# Minibinder mutations against a hydrogenase expression/formation protein

The target is a hydrogenase expression/formation protein from Gammaproteobacteria.

Target sequence: MPSTLIRLMIEQQDYPVVDTTTLDDFLQAQPHSVLFFTGDPKKYPESDDVAVILPELAAHFAGRFRVAVVAREAEEALQQRFPFSSWPALVFLRGEHYLGAITRVQNWSDYLGEIERLLGAEALHLRGVGIPVIATGVVQG

Starting binder sequence: SKEEIIKIAEQFIDIIFKEFRIYRREIRGSDDENEEDIKKFIKILTKIRKKIYKILEKLFKEED

Modelled complex:
């Protein structure tokens, strides 16, 4: 059963709960997604801390990603697709492409820096033309 | 500097989240745990964070 804080987060934010059968539809709905792997909150009390911080991060980034909570029974299977080693975890994706994970509760400022890095990670469209393998973001005046 | 002011403000936000974690640890699983009180604290956290960033936005908008 989810903790009080995790349940309140899901209800107040209207976050979907995804499993192995619903994940792909969720990922197709928006370019960037964050999957919250809570683990067992009794075993991982930091899951409650992340449940408080995650909605604030989502608001700070102004909809630059959509959040889903991973159904507890799906966590083991989905962990094999998106490897991380510590709980709780926030798994960041662009479409179906794994960008990385932020595990355990972090300082607010560390979240901001790491999320900007993960959301800014870009496919290297210029790799084959002799330009640096990491391109800057969209440049629009 | 602008970067220093933002860093200090974000440290305040980090402290507020840490204080809420301490509070939660103290009441977790106790008779004092109350959903309405938890909702109030979350609402206060949200208001403080939004206020801090609104102040920062106003300060740096005027500096251009």
């Amino acid at each position: 059963m989810p903790s009080t804080l995790i349940r309140l987060m899901i209800e107040q934010q209207d976050y979907p709960v995804v499993d192995t059968t619903t994940l792909d539809d969720f990922l197709q709905a928006q370019p960037h997604s964050v999957l919250f792997f809570t683990g067992d909150p009794k075993k991982y009390p930091e899951s409650d801390d992340v449940a408080v911080i995650l909605p604030e991060l989502a608001a700070h980034f102004a909809g630059r990603f959509r959040v889903a909570v991973v159904a507890r029974e799906a966590e083991e299977a989905l962990q094999q697709r998106f490897p991380f080693s510590s709980w709780p975890a926030l798994v960041f994706l662009r479409g179906e492409h794994y960008l990385g994970a932020i595990t355990r509760v972090q300082n607010w400022s560390d979240y901001l820096g790491e999320i900007e890095r993960l959301l800014g990670a870009e496919a290297l469209h210029l790799r084959g033309v002799g330009i640096p393998v990491i391109a800057t973001g969209v440049v629009q005046g | 500097s602008k970067e220093e002011i933002i860093k200090i403000a974000e440290q305040f936000i980090d402290i507020i989240f840490k204080e809420f974690r301490i509070y939660r640890r103290e009441i977790r699983g106790s008779d004092d745990e109350n959903e309405e009180d938890i909702k109030k604290f979350i609402k206060i956290l949200t208001k403080i964070r939004k206020k801090i960033y609104k102040i920062l936005e106003k300060l740096f908008k005027e500096e251009d």

All structures here are predicted, and the binding outcomes are computed from their interfaces rather than measured.

Trial 1. The p.Lys18Gln variant is predicted to bind about as strongly as the current lead, here the starting design. Lys18, in binder helix 1, hydrogen-bonds to target Asn107, whereas the shorter, neutral Gln finds no steady partner. That bond appears dispensable, and the lead is unchanged.

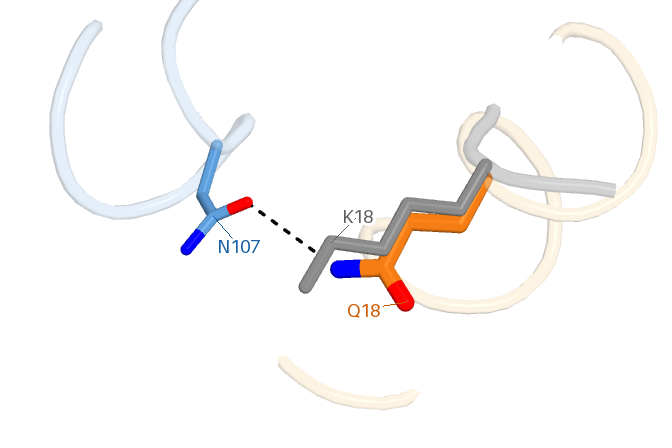
p.Lys18Gln beside target Asn107, with the old side chain gray, the new one orange and target residues blue. Each close-up shows one of several predicted models, with close polar atoms joined by dashes; the text goes by what most predictions agree on, which may be fewer bonds.

Trial 2. The variant with p.Glu35Ala and p.Ile38Leu should, by prediction, bind more tightly than the current lead. In helix 2, Glu35 lies against target Thr4 and forms a salt bridge with Arg7, while Ala only grazes target Leu8. Leu38 touches target Leu5 more lightly than Ile did. Elsewhere, binder Arg24 settles against target Asp48, and binder Asp31 meets target Thr4, though close to the like charge of Asp48. Binder Lys18 loses its hydrogen bond, and binder Arg21 leaves target Val105. The gain may come from this resettling, but neither mutation can be credited alone. Both are carried forward.

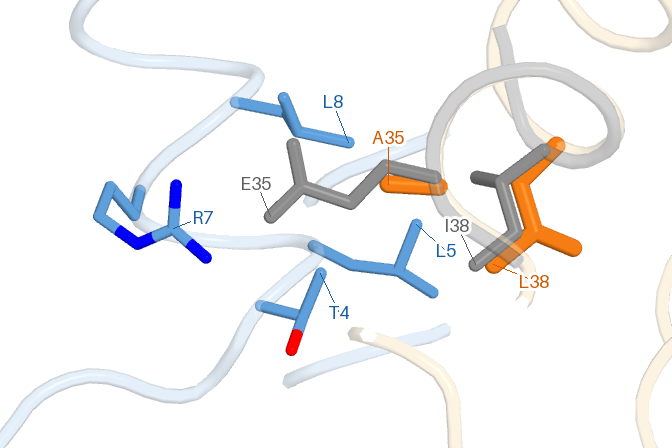
p.Glu35Ala and p.Ile38Leu with target Thr4, Leu5, Arg7 and Leu8.

Trial 3. p.Arg24Lys and p.Leu38Trp in the binder: likely a far poorer binder than the current lead, by prediction. Arg24, in helix 1, rests on target Leu5 and forms a salt bridge with Asp48. The variant cannot be placed reliably on the target. Lys keeps the charge but lacks Arg's broad hydrogen-bonding tip, and Trp may be too bulky beside target Leu5. Both are dropped.

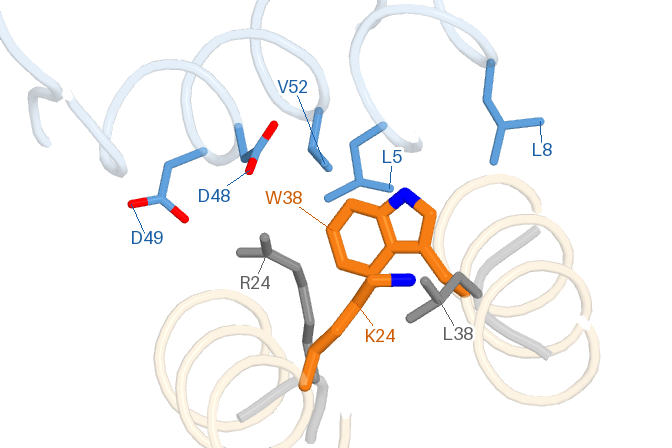
p.Arg24Lys and p.Leu38Trp, laid onto the earlier pose, with target Leu5, Leu8, Asp48, Asp49 and Val52.

Trial 4. It seems from the model that the variant with p.Arg24Lys and p.Arg49Glu binds far less strongly than the current lead. Arg49, in helix 2, lies against target Trp108 and pairs with target Glu56. No dependable binding arrangement emerges. Glu49 would set one negative charge against another, although the change at position 24 could also be responsible. Neither is kept.

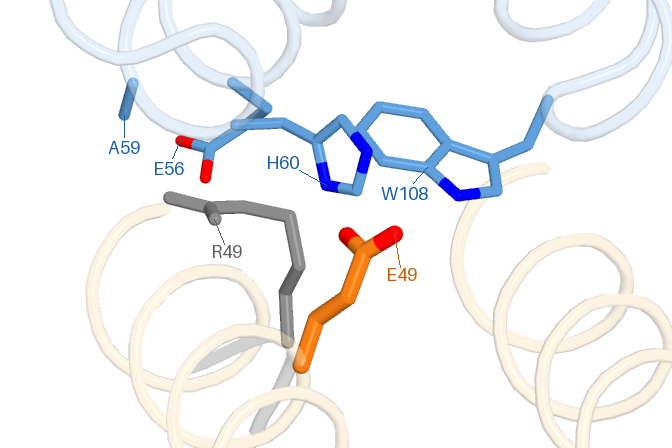
p.Arg49Glu, laid onto the earlier pose, with target Glu56, Ala59, His60 and Trp108.

Trial 5. The p.Asp32Ile variant is expected to bind less tightly than the current lead. Asp32, in helix 2, hydrogen-bonds to target Thr4 and forms a salt bridge with Arg7. Ile only brushes Thr4, and binder Leu45 loses contact with target Glu56. This spot seems to favor a polar, acidic side chain, so Asp stays.

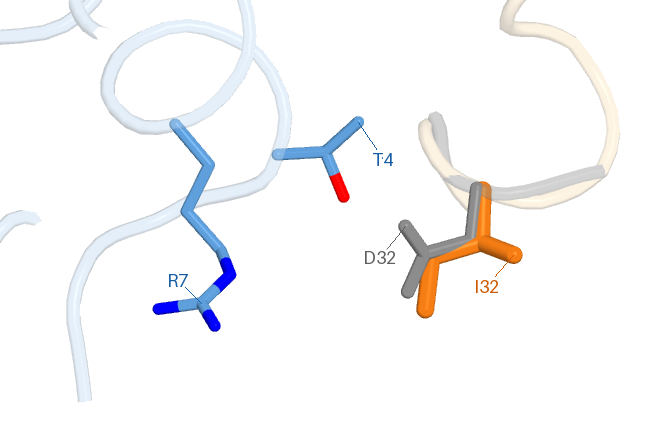
p.Asp32Ile with target Thr4 and Arg7.

Trial 6. p.Asp14Ile in the binder: predicted to be a much poorer binder than the current lead. Asp14, in helix 1, sits against target Asn107 and Trp108 and hydrogen-bonds to the Trp108 backbone. An Ile side chain cannot make that bond, which may be why the variant has no convincing placement. It is discarded.

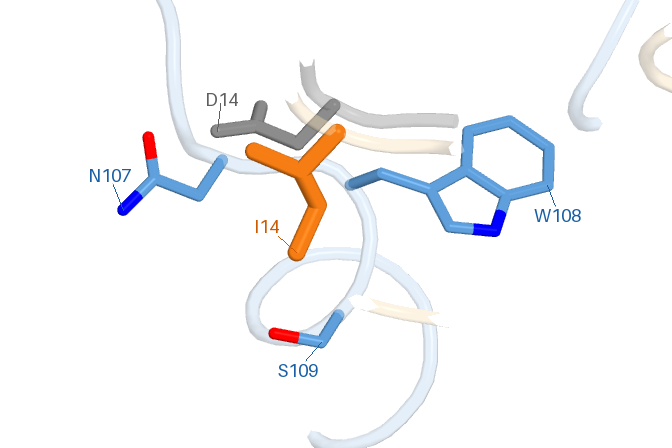
p.Asp14Ile, laid onto the earlier pose, with target Asn107, Trp108 and Ser109.

Trial 7. The variant with p.Glu10Gln and p.Phe17Gly appears, in the prediction, to bind far less strongly than the current lead. Both helix 1 residues touch target Trp108 in the lead, and Phe17 also covers target Val52, Ile53 and Glu56. The variant's position on the target is uncertain. Gly removes a large hydrophobic surface and tends to weaken helices, making it the likelier cause, but it is not tested alone. Both are dropped.

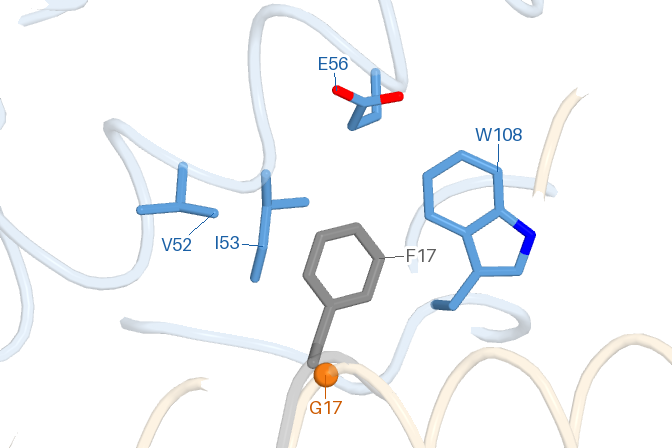
p.Phe17Gly, laid onto the earlier pose, with target Val52, Ile53, Glu56 and Trp108.

Trial 8. The variant with p.Glu10Leu and p.Ala35Glu should bind less tightly than the current lead, according to the model. Leu10 keeps the contact with target Trp108 and adds Ser109. Glu35 regains its salt bridge with target Arg7, and binder Arg24 gains one with target Asp49. However, binder Asp32, Ile42 and Leu45 lose packing against target Thr4, Val52 and Glu56, respectively. These losses along helix 2 may outweigh the new charge pairs, and the lead stands.

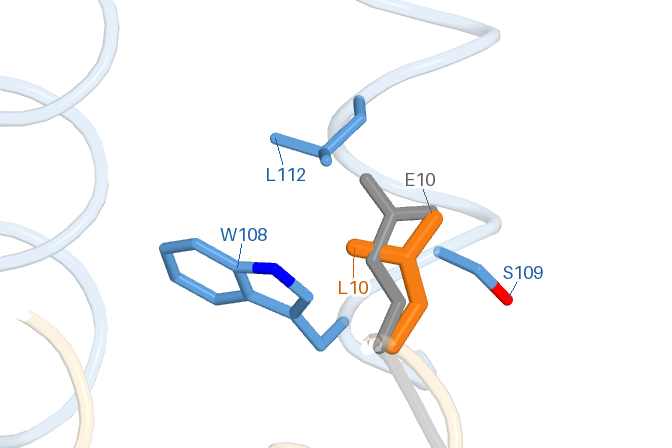
p.Glu10Leu with target Trp108, Ser109 and Leu112.

Trial 9. p.Glu10Leu alone in the binder: likely far poorer than the current lead in predicted binding. Leu now touches target Ser109 instead of Trp108. Binder Arg24 again pairs with target Asp49, and binder Leu45 again leaves target Glu56. Losing the Trp108 contact may explain the larger drop than in trial 8, where Glu35 seems to soften the damage. Glu10 stays.

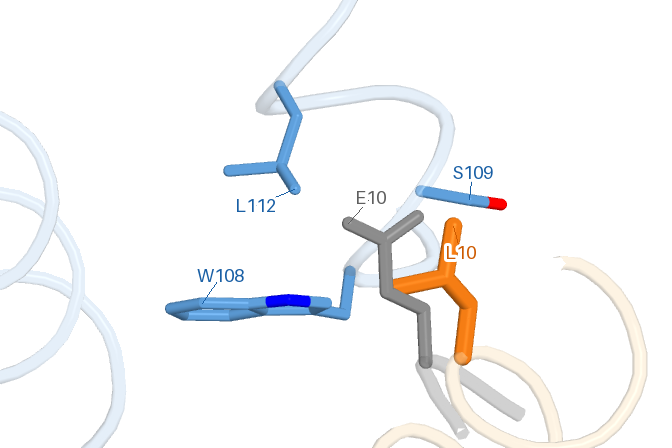
p.Glu10Leu with target Trp108, Ser109 and Leu112.

Trial 10. It seems that the variant with p.Ile13Asn and p.Arg21Met has far weaker predicted binding than the current lead. In helix 1, Ile13 rests on target Trp108, and Arg21 forms a salt bridge with target Asp49. No reliable complex is obtained. Asn is less suited to an aromatic face and Met has no charge, so either could be at fault. Neither is kept.

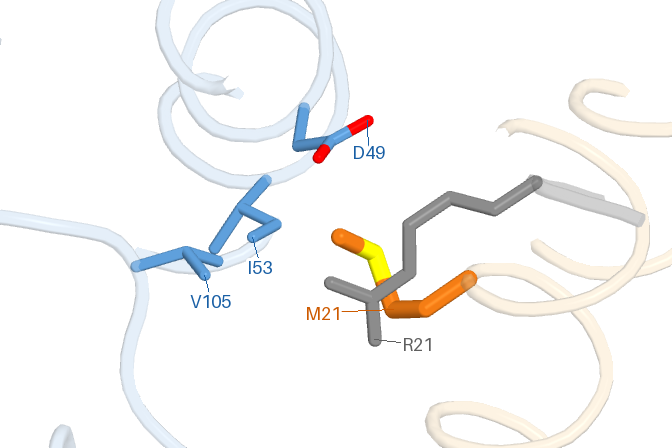
p.Arg21Met with target Asp49, Ile53 and Val105.

Trial 11. The p.Leu45Tyr variant is expected to bind about as well as the current lead. In helix 2, the larger ring keeps Leu's contact with target Glu56 and also reaches Val52. Meanwhile binder Phe17 trades target Glu56 and Trp108 for Asp49. The gains and losses apparently cancel, and Leu45 stays.

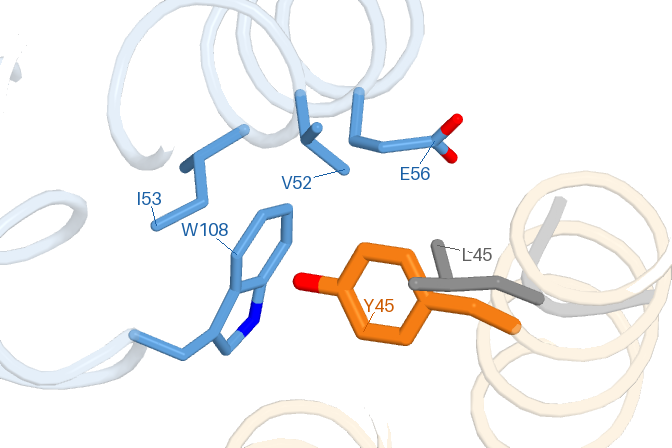
p.Leu45Tyr with target Val52, Ile53, Glu56 and Trp108.

Trial 12. p.Glu10Met and p.Ala35Pro in the binder: predicted to be a far poorer binder than the current lead. Met10 touches target Ser109 instead of Trp108, while Pro35 lies against target Thr4 and Leu8. The binder shifts, bringing its loop residue Arg28 onto target Pro45. Binder Asp31 leaves target Thr4, and binder Asp32 loses a hydrogen bond to it. Pro may distort helix 2, and Met echoes the Leu of trial 9. Both are dropped.

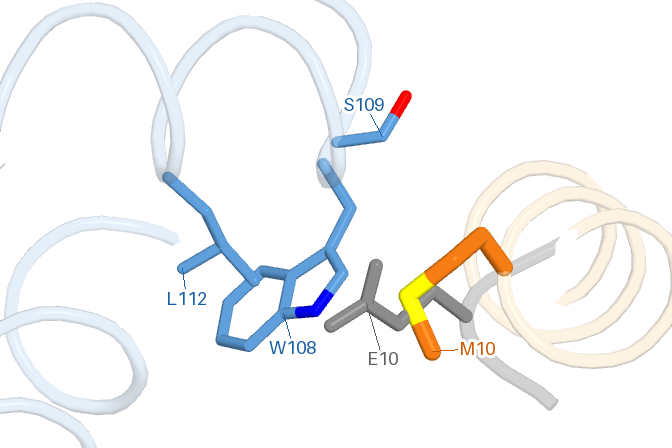
p.Glu10Met with target Trp108, Ser109 and Leu112.

Trial 13. The variant with p.Phe20Leu and p.Arg24Lys seems, as modelled, to bind far less strongly than the current lead. Phe20, in helix 1, spans target Leu5 and Val52, a gap the smaller Leu may not fill. No trustworthy placement is found, and neither mutation is kept. Every variant carrying Lys24 ends this way, which casts suspicion on it, although it never appears alone.

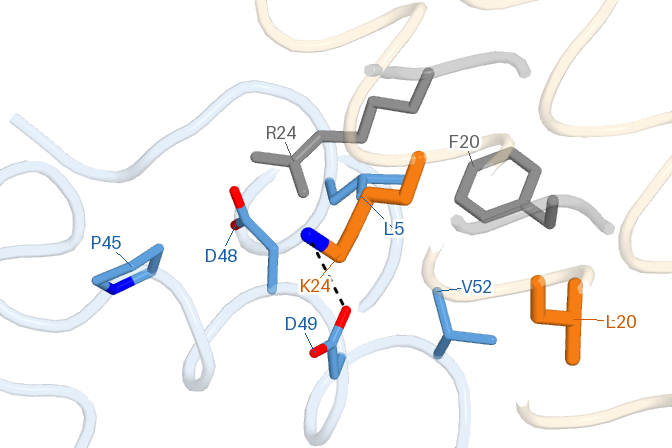
p.Arg24Lys and p.Phe20Leu with target Leu5, Pro45, Asp48, Asp49 and Val52.

Trial 14. The p.Ile13His variant should, by prediction, bind far less tightly than the current lead. His still touches target Trp108 and adds a hydrogen bond to Glu56. But binder Phe17 moves from target Glu56 and Trp108 to Asp49 and Val105, and binder Thr46 loses packing against Glu56. A polar residue here seems to unsettle its neighbors, consistent with trial 10. Ile13 stays.

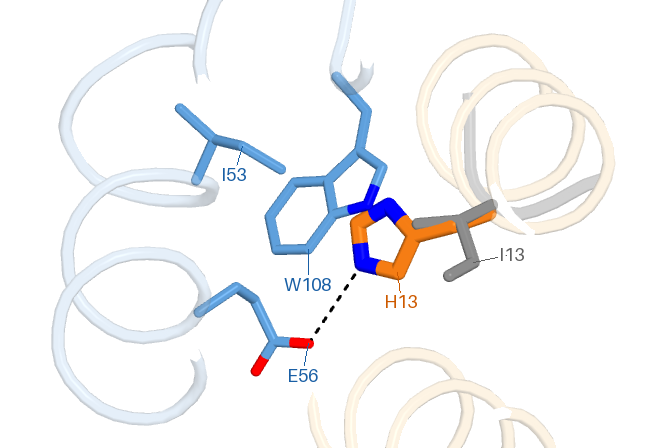
p.Ile13His with target Ile53, Glu56 and Trp108.

Trial 15. p.Lys61Ala in the binder: likely on par with the current lead in predicted binding. Near the end of helix 2, neither side chain makes lasting contact with the target, which fits the neutral result. The lead is unchanged.

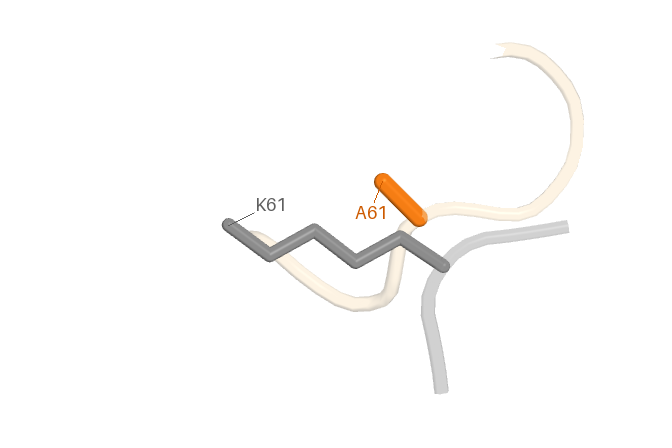
p.Lys61Ala, with no target residue close enough to be drawn.

Trial 16. It seems from the prediction that the p.Asp14Asn variant binds far less strongly than the current lead. Despite its similar shape, Asn only grazes target Asn107 and loses both the packing and the backbone hydrogen bond at target Trp108. Binder Leu45 also leaves target Glu56. Together with trial 6, this suggests the site needs a charged hydrogen-bond acceptor. Asp14 stays.

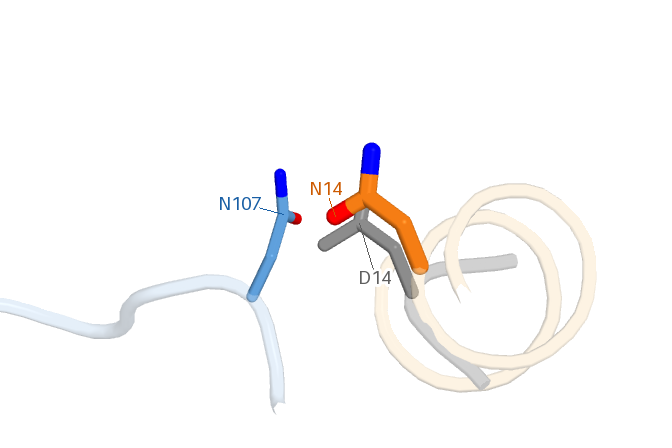
p.Asp14Asn with target Asn107, the old binder laid onto the new pose.

Trial 17. The p.Tyr53His variant is expected to bind much less tightly than the current lead. Tyr53, in helix 2, lies against target His60 and Trp108 and hydrogen-bonds to the latter. His holds neither contact, probably because it is too short, and binder Leu45 loses target Glu56. Tyr53 stays.

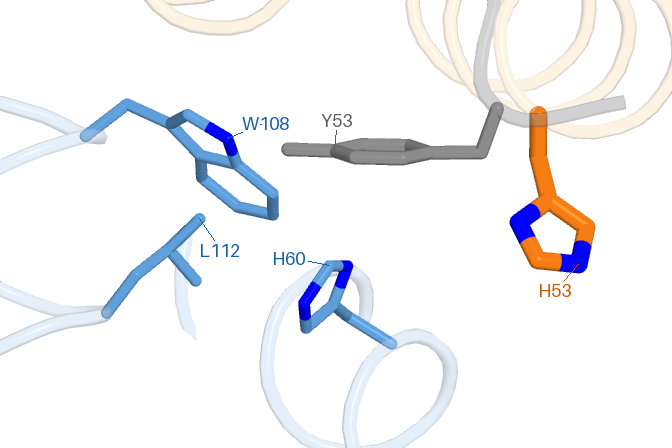
p.Tyr53His with target His60, Trp108 and Leu112.

Trial 18. p.Lys18Gln in the binder: predicted to be a better binder than the current lead. Since trial 2, Lys18 has only brushed target Asn107, and Gln makes no steady contact. Unlike in trial 1, there is no hydrogen bond to lose, but the contacts do not explain the gain. The mutation is carried forward.

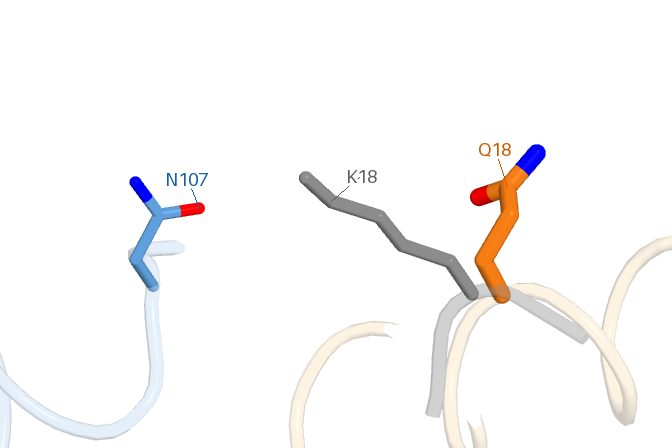
p.Lys18Gln with target Asn107.

Trial 19. The p.Asp31Gly variant appears, as modelled, to bind far less strongly than the current lead. Gly removes the like charge near target Asp48 but keeps little of Asp31's contact with target Thr4. Binder Arg24 gains bonds to target Asp49 and the Pro45 backbone, while binder Arg21 loses its salt bridge and binder Asp32 and Leu45 lose packing. Gly may loosen the start of helix 2, and it is not kept.

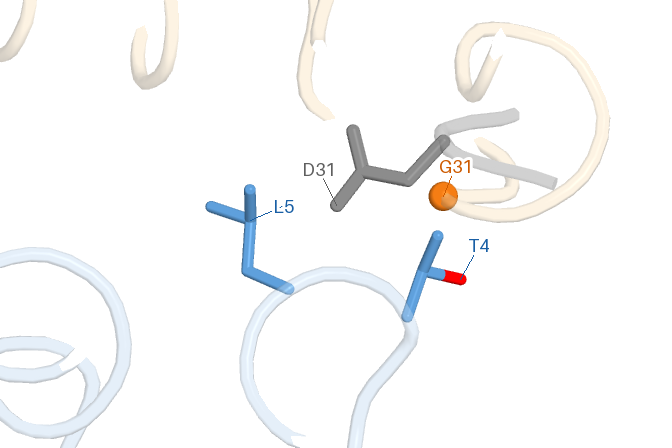
p.Asp31Gly with target Thr4 and Leu5.

The best design comes from trial 18 and carries p.Lys18Gln, p.Glu35Ala and p.Ile38Leu. It is predicted to bind far better than the starting design, with a confidently modelled interface.

Final binder sequence: SKEEIIKIAEQFIDIIFQEFRIYRREIRGSDDENAEDLKKFIKILTKIRKKIYKILEKLFKEED

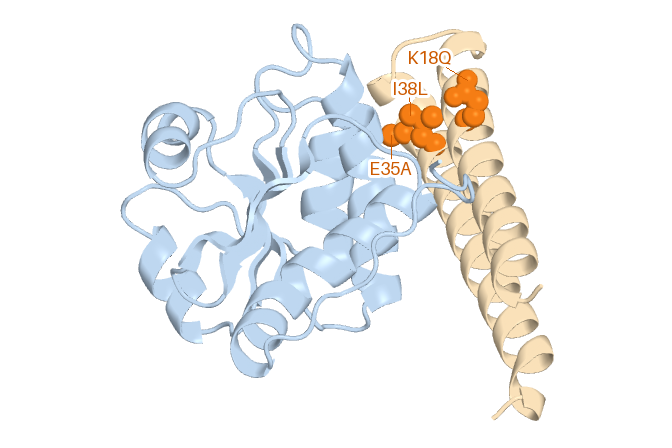
The final complex, with the target pale blue, the binder pale orange and side chains that differ from the start as orange spheres.

The predictions favor a binder that surrounds target Trp108, with Glu at binder position 10, hydrophobic Ile at 13, Asp at 14 for the backbone hydrogen bond, and a long, hydrogen-bonding Tyr at 53. Each is supported by a single mutation. They also favor acidic Asp32 facing target Thr4 and Arg7, with Asp31 beside it.

With support only from paired mutations, the predictions favor binder Phe17 and Phe20 over the target's hydrophobic Leu5, Val52 and Ile53, and binder Arg21, Arg24 and Arg49 opposite target Asp49, Asp48 and Glu56, respectively. Binder Gln18 and the Ala35 and Leu38 pair are preferred despite little direct contact, while positions 45 and 61 tolerate Tyr and Ala.

The changes to avoid are Leu or Met at binder position 10, polar residues at 13, loss of the acid at 14 or 32, and probably Gly or Pro in the contacting helices. An added salt bridge or hydrogen bond does not improve predicted binding in these trials when existing packing is lost with it.